The target, a transcriptional regulator of the Rrf2 family from Coprobacillaceae, has the sequence: MTSDFSIAVHALVYLGKNQDLISSDELAKHICTHPVRVRRVMIKLREAGLIKAKAGVDGGYRLDKEADDITLSEIAKSVSNDYIHVTWHNGEDGREAIKDSKVEQAIDSIFVDLNEACDNLLKDKTIEDIMNISK

The starting design, a 90-residue minibinder, has the sequence: SEEEIRRLENEIRELEAEEVEEQEMLARAPAKVVQRRREYNRARGKSGEEAAKAKDKLTIAQQALEDLKKILKEYKQEIARTKRQKAAAQ

Predicted structure:
Amino acid sequence: MTSDFSIAVHALVYLGKNQDLISSDELAKHICTHPVRVRRVMIKLREAGLIKAKAGVDGGYRLDKEADDITLSEIAKSVSNDYIHVTWHNGEDGREAIKDSKVEQAIDSIFVDLNEACDNLLKDKTIEDIMNISK
Amino acid sequence: SEEEIRRLENEIRELEAEEVEEQEMLARAPAKVVQRRREYNRARGKSGEEAAKAKDKLTIAQQALEDLKKILKEYKQEIARTKRQKAAAQ
């Protein structure tokens, strides 16, 4: 799971606490990261229907769903394909997969199980839940 | 200092990896706009509500394409800025 998830959760919590349009510069200041990273994440969140954006100098972001209706699982899927990445051992030349497939299959299965466990943990947690912890 | 130089080197590596990801997203964005336009054209023949929803998705995809172009330019500028900071710290 990448820093994009952390940026997304911080941004959505901040938007949930603030009813006005909030700029990417303001979000970046709050999150302590580059504004360009915030803008990159916000594109993904807008595509997923979690936020609305207004362009221009007076532009900004706000939630497009209620904070109690935005799950952490939904956020993770919006910004990444997997919580824990699966990498090939020797795919650099791209010609074939590793031929000792039983060990590689066991490793792949472990990562599938880990990603399912992460999803199960996050599917019942919402942005509102995180907002309530930070009160 | 050596610690500052290492921090800036790490930051440059991270920004460059992110730029590559953004280039890949930009490369795929026009196809997504075409997909959303086809969906909108089909929805226009069905109902006003379906057409409006499909139009919103098309608008979002069009805006994402333009935003990705701006973000890629910003990444190039930020990488250049960070490299100058590293050079100045040496």

The site is mostly helical and strongly basic. Target Arg37, Arg39, Arg40, Lys44 and Arg46 accompany the nonpolar Val36 and Ile43, the acidic Asp4 and Glu47, and a loop residue, His34. Two binder helices cover this surface. All structures and binding effects described here are computed, and none has been measured experimentally. Each step is compared with the parent sequence, the best design up to that point. Residues below belong to the binder unless labelled as the target's.

Step 1, p.Glu22Trp, replaces a first-helix glutamate that forms a salt bridge with target Arg40. The mutation is predicted to be damaging. No reliable binding pose emerges, possibly because the bulky indole fits poorly here.

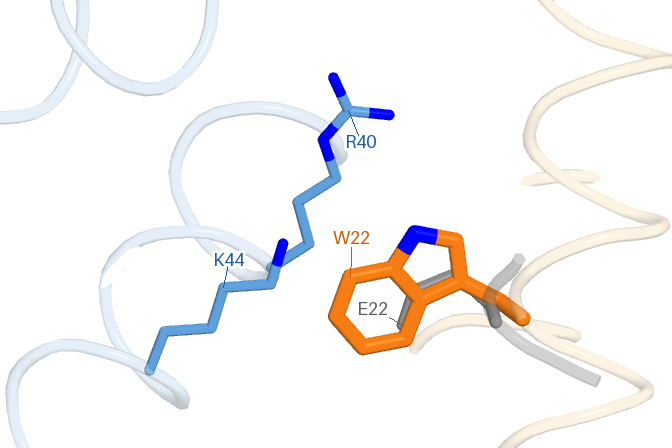
p.Glu22Trp with target Arg40 and Lys44, showing the old side chain in gray, the new in orange and target residues in blue. Dashes in these pictures mark polar contacts in a single prediction; the text goes by what most predictions agree on, which may be fewer bonds.

Step 2, p.Glu78Asp, shortens a second-helix side chain that rests against target His34 and hydrogen-bonds to it. The variant is a poorer predicted binder. Asp78 only grazes target His34 and Val36. Since the charge is unchanged, reach probably matters at this position.

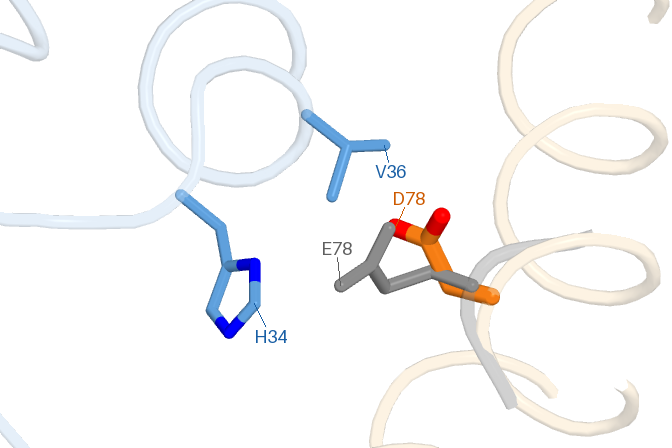
p.Glu78Asp with target His34 and Val36.

In step 3, p.Glu11Phe removes another hydrogen-bonding partner of target His34. The change is predicted to be tolerated, and the parent sequence is kept. Phe11 lies against target His34 and Arg37, while Glu78 loses its packing with that histidine. The aromatic contacts may offset the lost hydrogen bond.

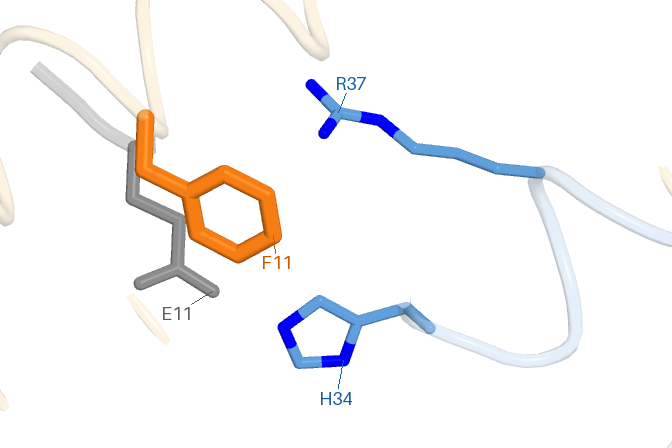
p.Glu11Phe with target His34 and Arg37.

Step 4, p.Ile60Asp, puts an acid where isoleucine touches target Arg46 and Glu47. This is expected to reduce affinity. Asp60 trades the packing for a salt bridge to target Arg46, but its negative charge may be unwelcome so near target Glu47.

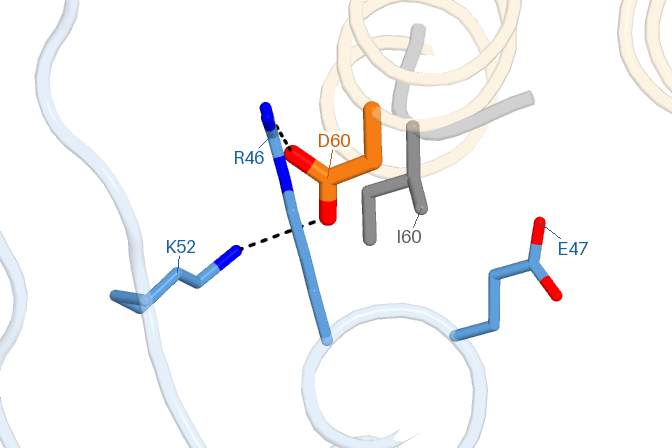
p.Ile60Asp with target Arg46, Glu47 and Lys52.

Step 5, p.Glu11Gln, converts the carboxylate that hydrogen-bonds to target His34 into a neutral amide. It is predicted to be damaging. Gln11 leaves the histidine and merely brushes target Arg37. Together with the phenylalanine variant, this suggests that contact with target His34 matters more than charge itself.

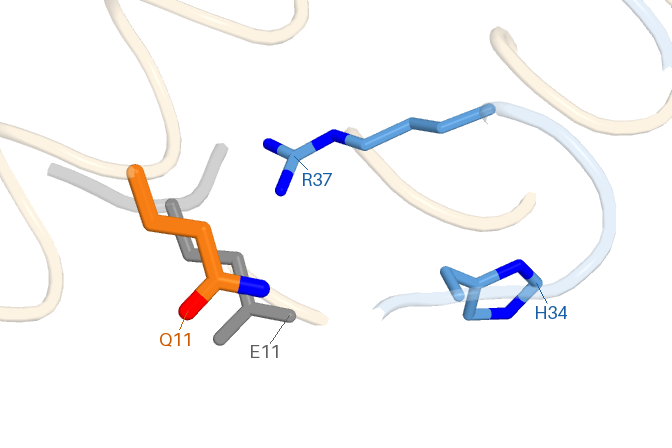
p.Glu11Gln with target His34 and Arg37.

Step 6, p.Ile60Lys, substitutes a basic residue for the isoleucine lying against target Arg46 and Glu47. The mutation is expected to enhance affinity and enters the parent sequence. Lys60 has no persistent partner. Glu78 gains contact with target Val36, while Glu18, Met25 and Leu68 lose packing against target Arg40, Lys44 and Ile43, respectively. These contacts do not readily explain the gain.

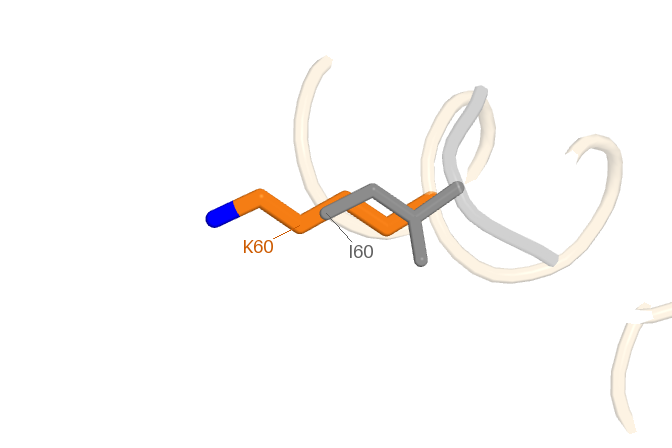
p.Ile60Lys, with the old binder superposed on the new pose and no target residue near enough to draw.

Step 7 combines p.Gln63Glu and p.Glu78Leu. Gln63 now lacks a stable contact, whereas Glu78 hydrogen-bonds to target His34 and touches target Val36. The pair is predicted to be tolerated but is not retained. Glu63 remains unengaged, Leu78 sits against target His34, and Leu15 shifts from that histidine to target Arg37. Nonpolar contact at position 78 may stand in for the hydrogen bond.

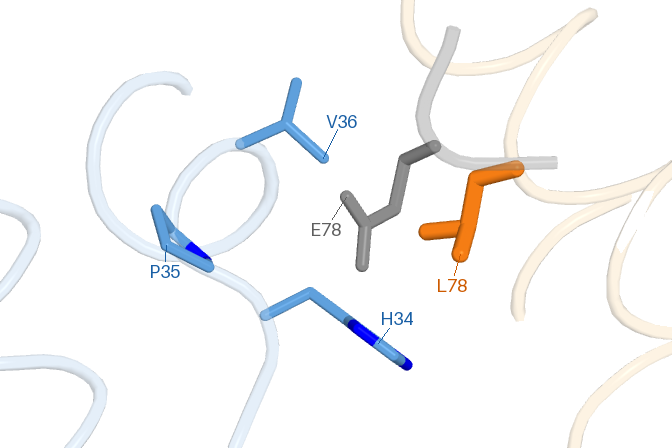
p.Glu78Leu with target His34, Pro35 and Val36.

Step 8 pairs p.Asp67Ile with p.Arg81His. Asp67 touches target Ile43 and forms a salt bridge with target Arg46, close to target Glu47; Arg81 just reaches target His34. The result is a much poorer predicted binder. Ile67 keeps only the isoleucine contact, His81 has no lasting partner, and Ile71 and Tyr75 lose packing against target Arg40. The missing salt bridge is a plausible cause, although neither mutation is tested alone.

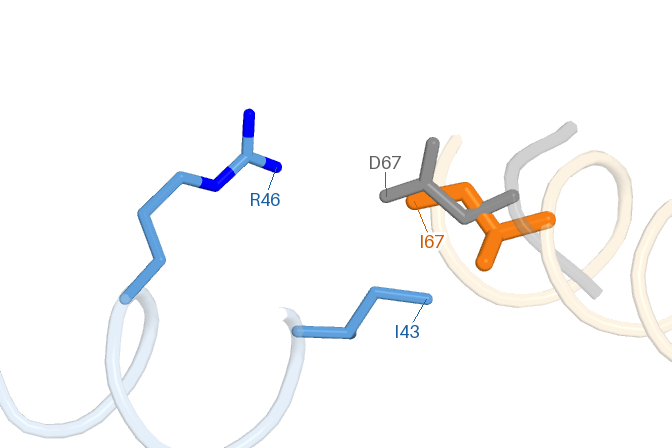
p.Asp67Ile with target Ile43 and Arg46.

In step 9, p.Glu22Asp and p.Glu78Asp shorten the acids that engage target Arg40 and His34, respectively. Together they are expected to reduce affinity sharply. Asp22 preserves its salt bridge, but Asp78 again falls short of a hydrogen bond to the histidine. Step 2 suggests that position 78 accounts for at least part of the loss.

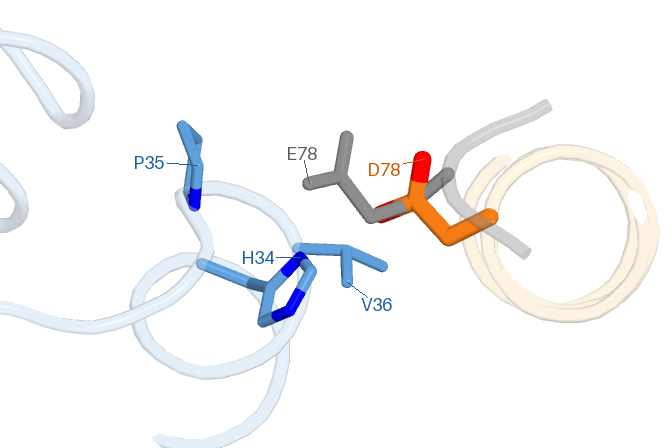
p.Glu78Asp with target His34, Pro35 and Val36.

Step 10 introduces p.Glu18Met and p.Glu74Trp. Glu18 forms a salt bridge with target Arg37, and Glu74 forms one with target Arg39 while touching target Val36. The combination is predicted to be severely damaging. The binder cannot be placed with confidence, so new contacts are unknown. Removing an acid from each helix probably spoils the charge match with this basic site.

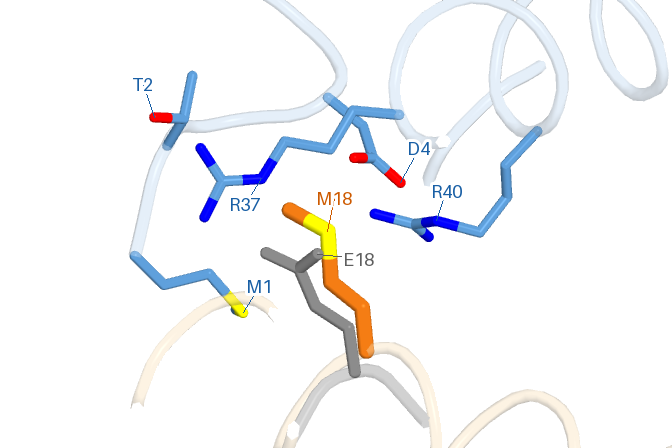
p.Glu18Met, with the variant superposed on the earlier pose, beside target Met1, Thr2, Asp4, Arg37 and Arg40.

Step 11 applies p.Gln63Glu alone, at a position with no consistent target partner. The variant is a poorer predicted binder. Glu63 likewise finds no partner, and Glu78 loses contact with target Val36. The contacts offer no clear explanation.

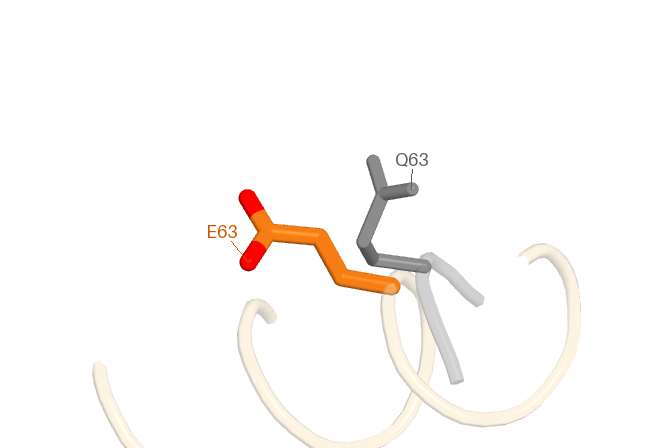
p.Gln63Glu, with no target residue near enough to draw.

Step 12, p.Leu15Thr, changes a first-helix leucine that leans on target His34. It is expected to reduce affinity greatly. The model yields no dependable pose. Threonine is shorter, more polar and less suited to helices, so it may both give up the histidine contact and unsettle the helix.

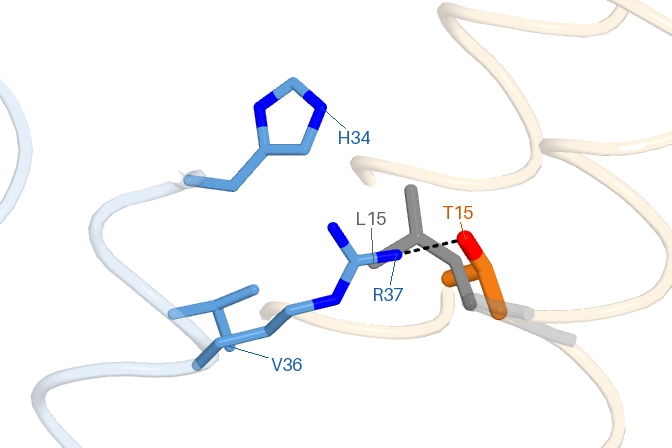
p.Leu15Thr with target His34, Val36 and Arg37.

Step 13 combines p.Glu22Ala, which removes a salt bridge to target Arg40, with p.Lys60Ile, which restores isoleucine in place of the unengaged lysine. The pair is predicted to be advantageous, and this variant becomes the parent sequence. Ala22 scarcely reaches target Arg40, and Ile60 again meets target Arg46 and Glu47. Glu18 regains packing against target Arg40, while Glu21 gains a salt bridge to target Lys44 despite approaching target Asp4. A small residue at position 22 may let neighbouring acids settle against the site.

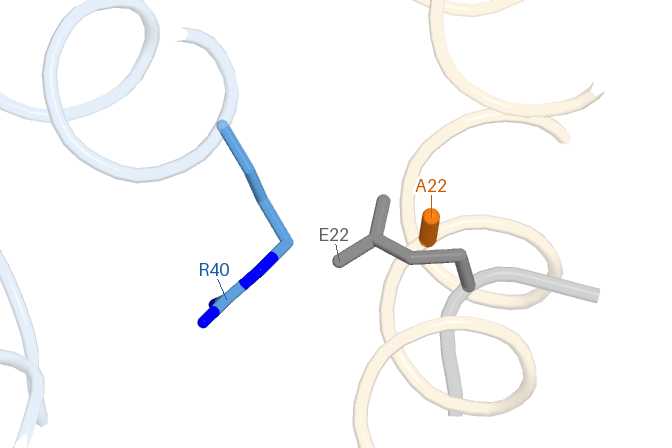
p.Glu22Ala with target Arg40.

Step 14, p.Glu21Asp, shortens the acid that now pairs with target Arg40 and Lys44 near target Asp4. The mutation is predicted to be tolerated and is not carried forward. Asp21 keeps these salt bridges, and Glu18 adds one to target Arg40. Length appears less important here than at position 78.

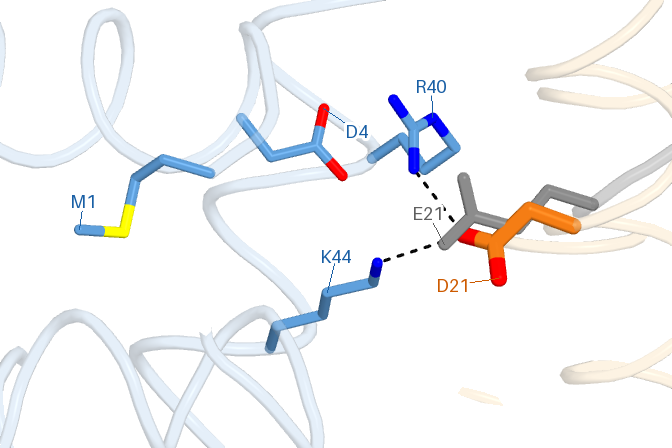
p.Glu21Asp with target Met1, Asp4, Arg40 and Lys44.

In step 15, p.Ala22Tyr and p.Ile71Phe add aromatic rings. Ala22 skims target Arg40, and Ile71 nestles among target Val36, Arg39 and Ile43. The variant is a far poorer predicted binder. Tyr22 lies against target Arg40, while Tyr75 loses its hydrogen bond and packing there. Neither Phe71 nor Glu74 holds on to target Val36. Added bulk probably disturbs the fit, though either mutation could be responsible.

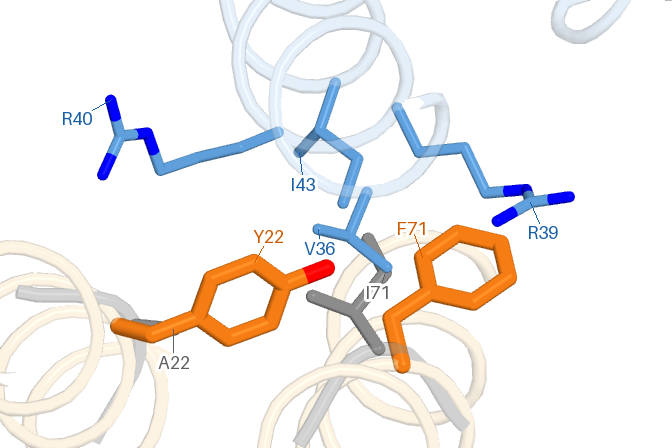
p.Ile71Phe and p.Ala22Tyr with target Val36, Arg39, Arg40 and Ile43.

Step 16, p.Ala31Gly, removes a first-helix methyl group that has no regular contact with the target. It is predicted to be tolerated, leaving the parent sequence unchanged. Gly31 is equally uninvolved, consistent with a position outside the interface.

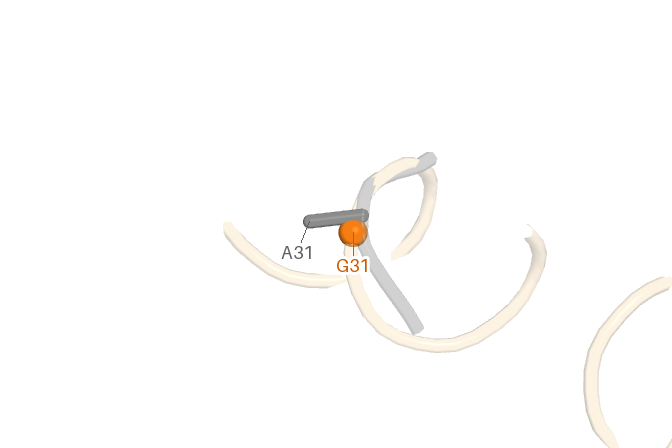
p.Ala31Gly, with no target residue near enough to draw.

Step 17, p.Glu21Arg, reverses the charge of the residue bridging target Arg40 and Lys44. This is expected to reduce affinity. Arg21 touches target Arg40 and brings positive charge close to both it and target Arg37, which loses its salt bridge with Glu14. Repulsion in place of attraction is the likely cause.

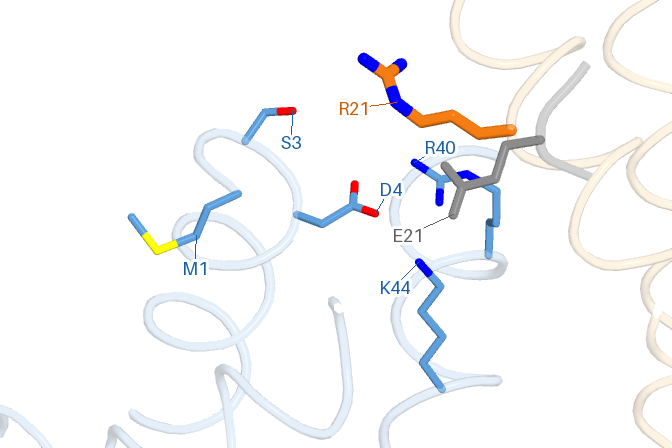
p.Glu21Arg with target Met1, Ser3, Asp4, Arg40 and Lys44.

Step 18 joins p.Glu74Trp and p.Glu78Thr, replacing a salt-bridge partner of target Arg39 and a hydrogen-bond partner of target His34. The pair is predicted to be damaging. Trp74 rests on target His34 and Val36, Thr78 makes no sustained contact, and the histidine loses its hydrogen bond with Glu11 and its packing with Leu15. The ring's contacts apparently fail to make up for these losses.

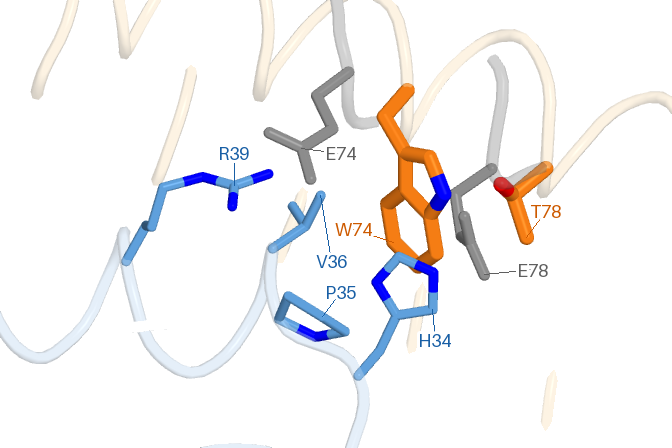
p.Glu74Trp and p.Glu78Thr with target His34, Pro35, Val36 and Arg39.

The best design overall comes from step 13 and has the sequence: SEEEIRRLENEIRELEAEEVEAQEMLARAPAKVVQRRREYNRARGKSGEEAAKAKDKLTIAQQALEDLKKILKEYKQEIARTKRQKAAAQ

It is a far better predicted binder than the starting design, and its interface is modelled with confidence. Because position 60 returns to isoleucine, p.Glu22Ala is the only net change and accounts for the predicted gain over the start.

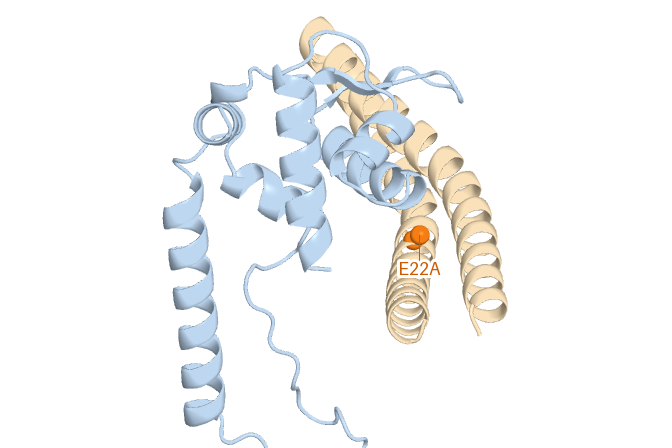
The final complex, with the target in pale blue, the binder in pale orange and the side chain changed by p.Glu22Ala as orange spheres.

For this target, the predictions favor acids that meet the basic residues: Glu14 and Glu18 at target Arg37, glutamate or aspartate at position 21 for target Arg40 and Lys44, and Glu74 at target Arg39. In the best model, Leu68 and Ile71 cover target Ile43, Ile71 and Tyr75 cover target Val36, and Tyr75 hydrogen-bonds to target Arg40. Around target His34, the predictions favor Leu15 and side chains at positions 11 and 78 that stay in contact with the ring. Glutamate serves at both, with Phe11 tolerated and Leu78 tolerated alongside Glu63. Alanine is the favored residue at position 22, and position 60 accepts isoleucine or lysine.

The predictions disfavor bulk at position 22, arginine at 21, threonine at 15, glutamine at 11, aspartate at 60 or 78, and Glu63 on its own. They also favor keeping Glu18, Asp67, Ile71 and Glu74, although that evidence comes only from paired mutations.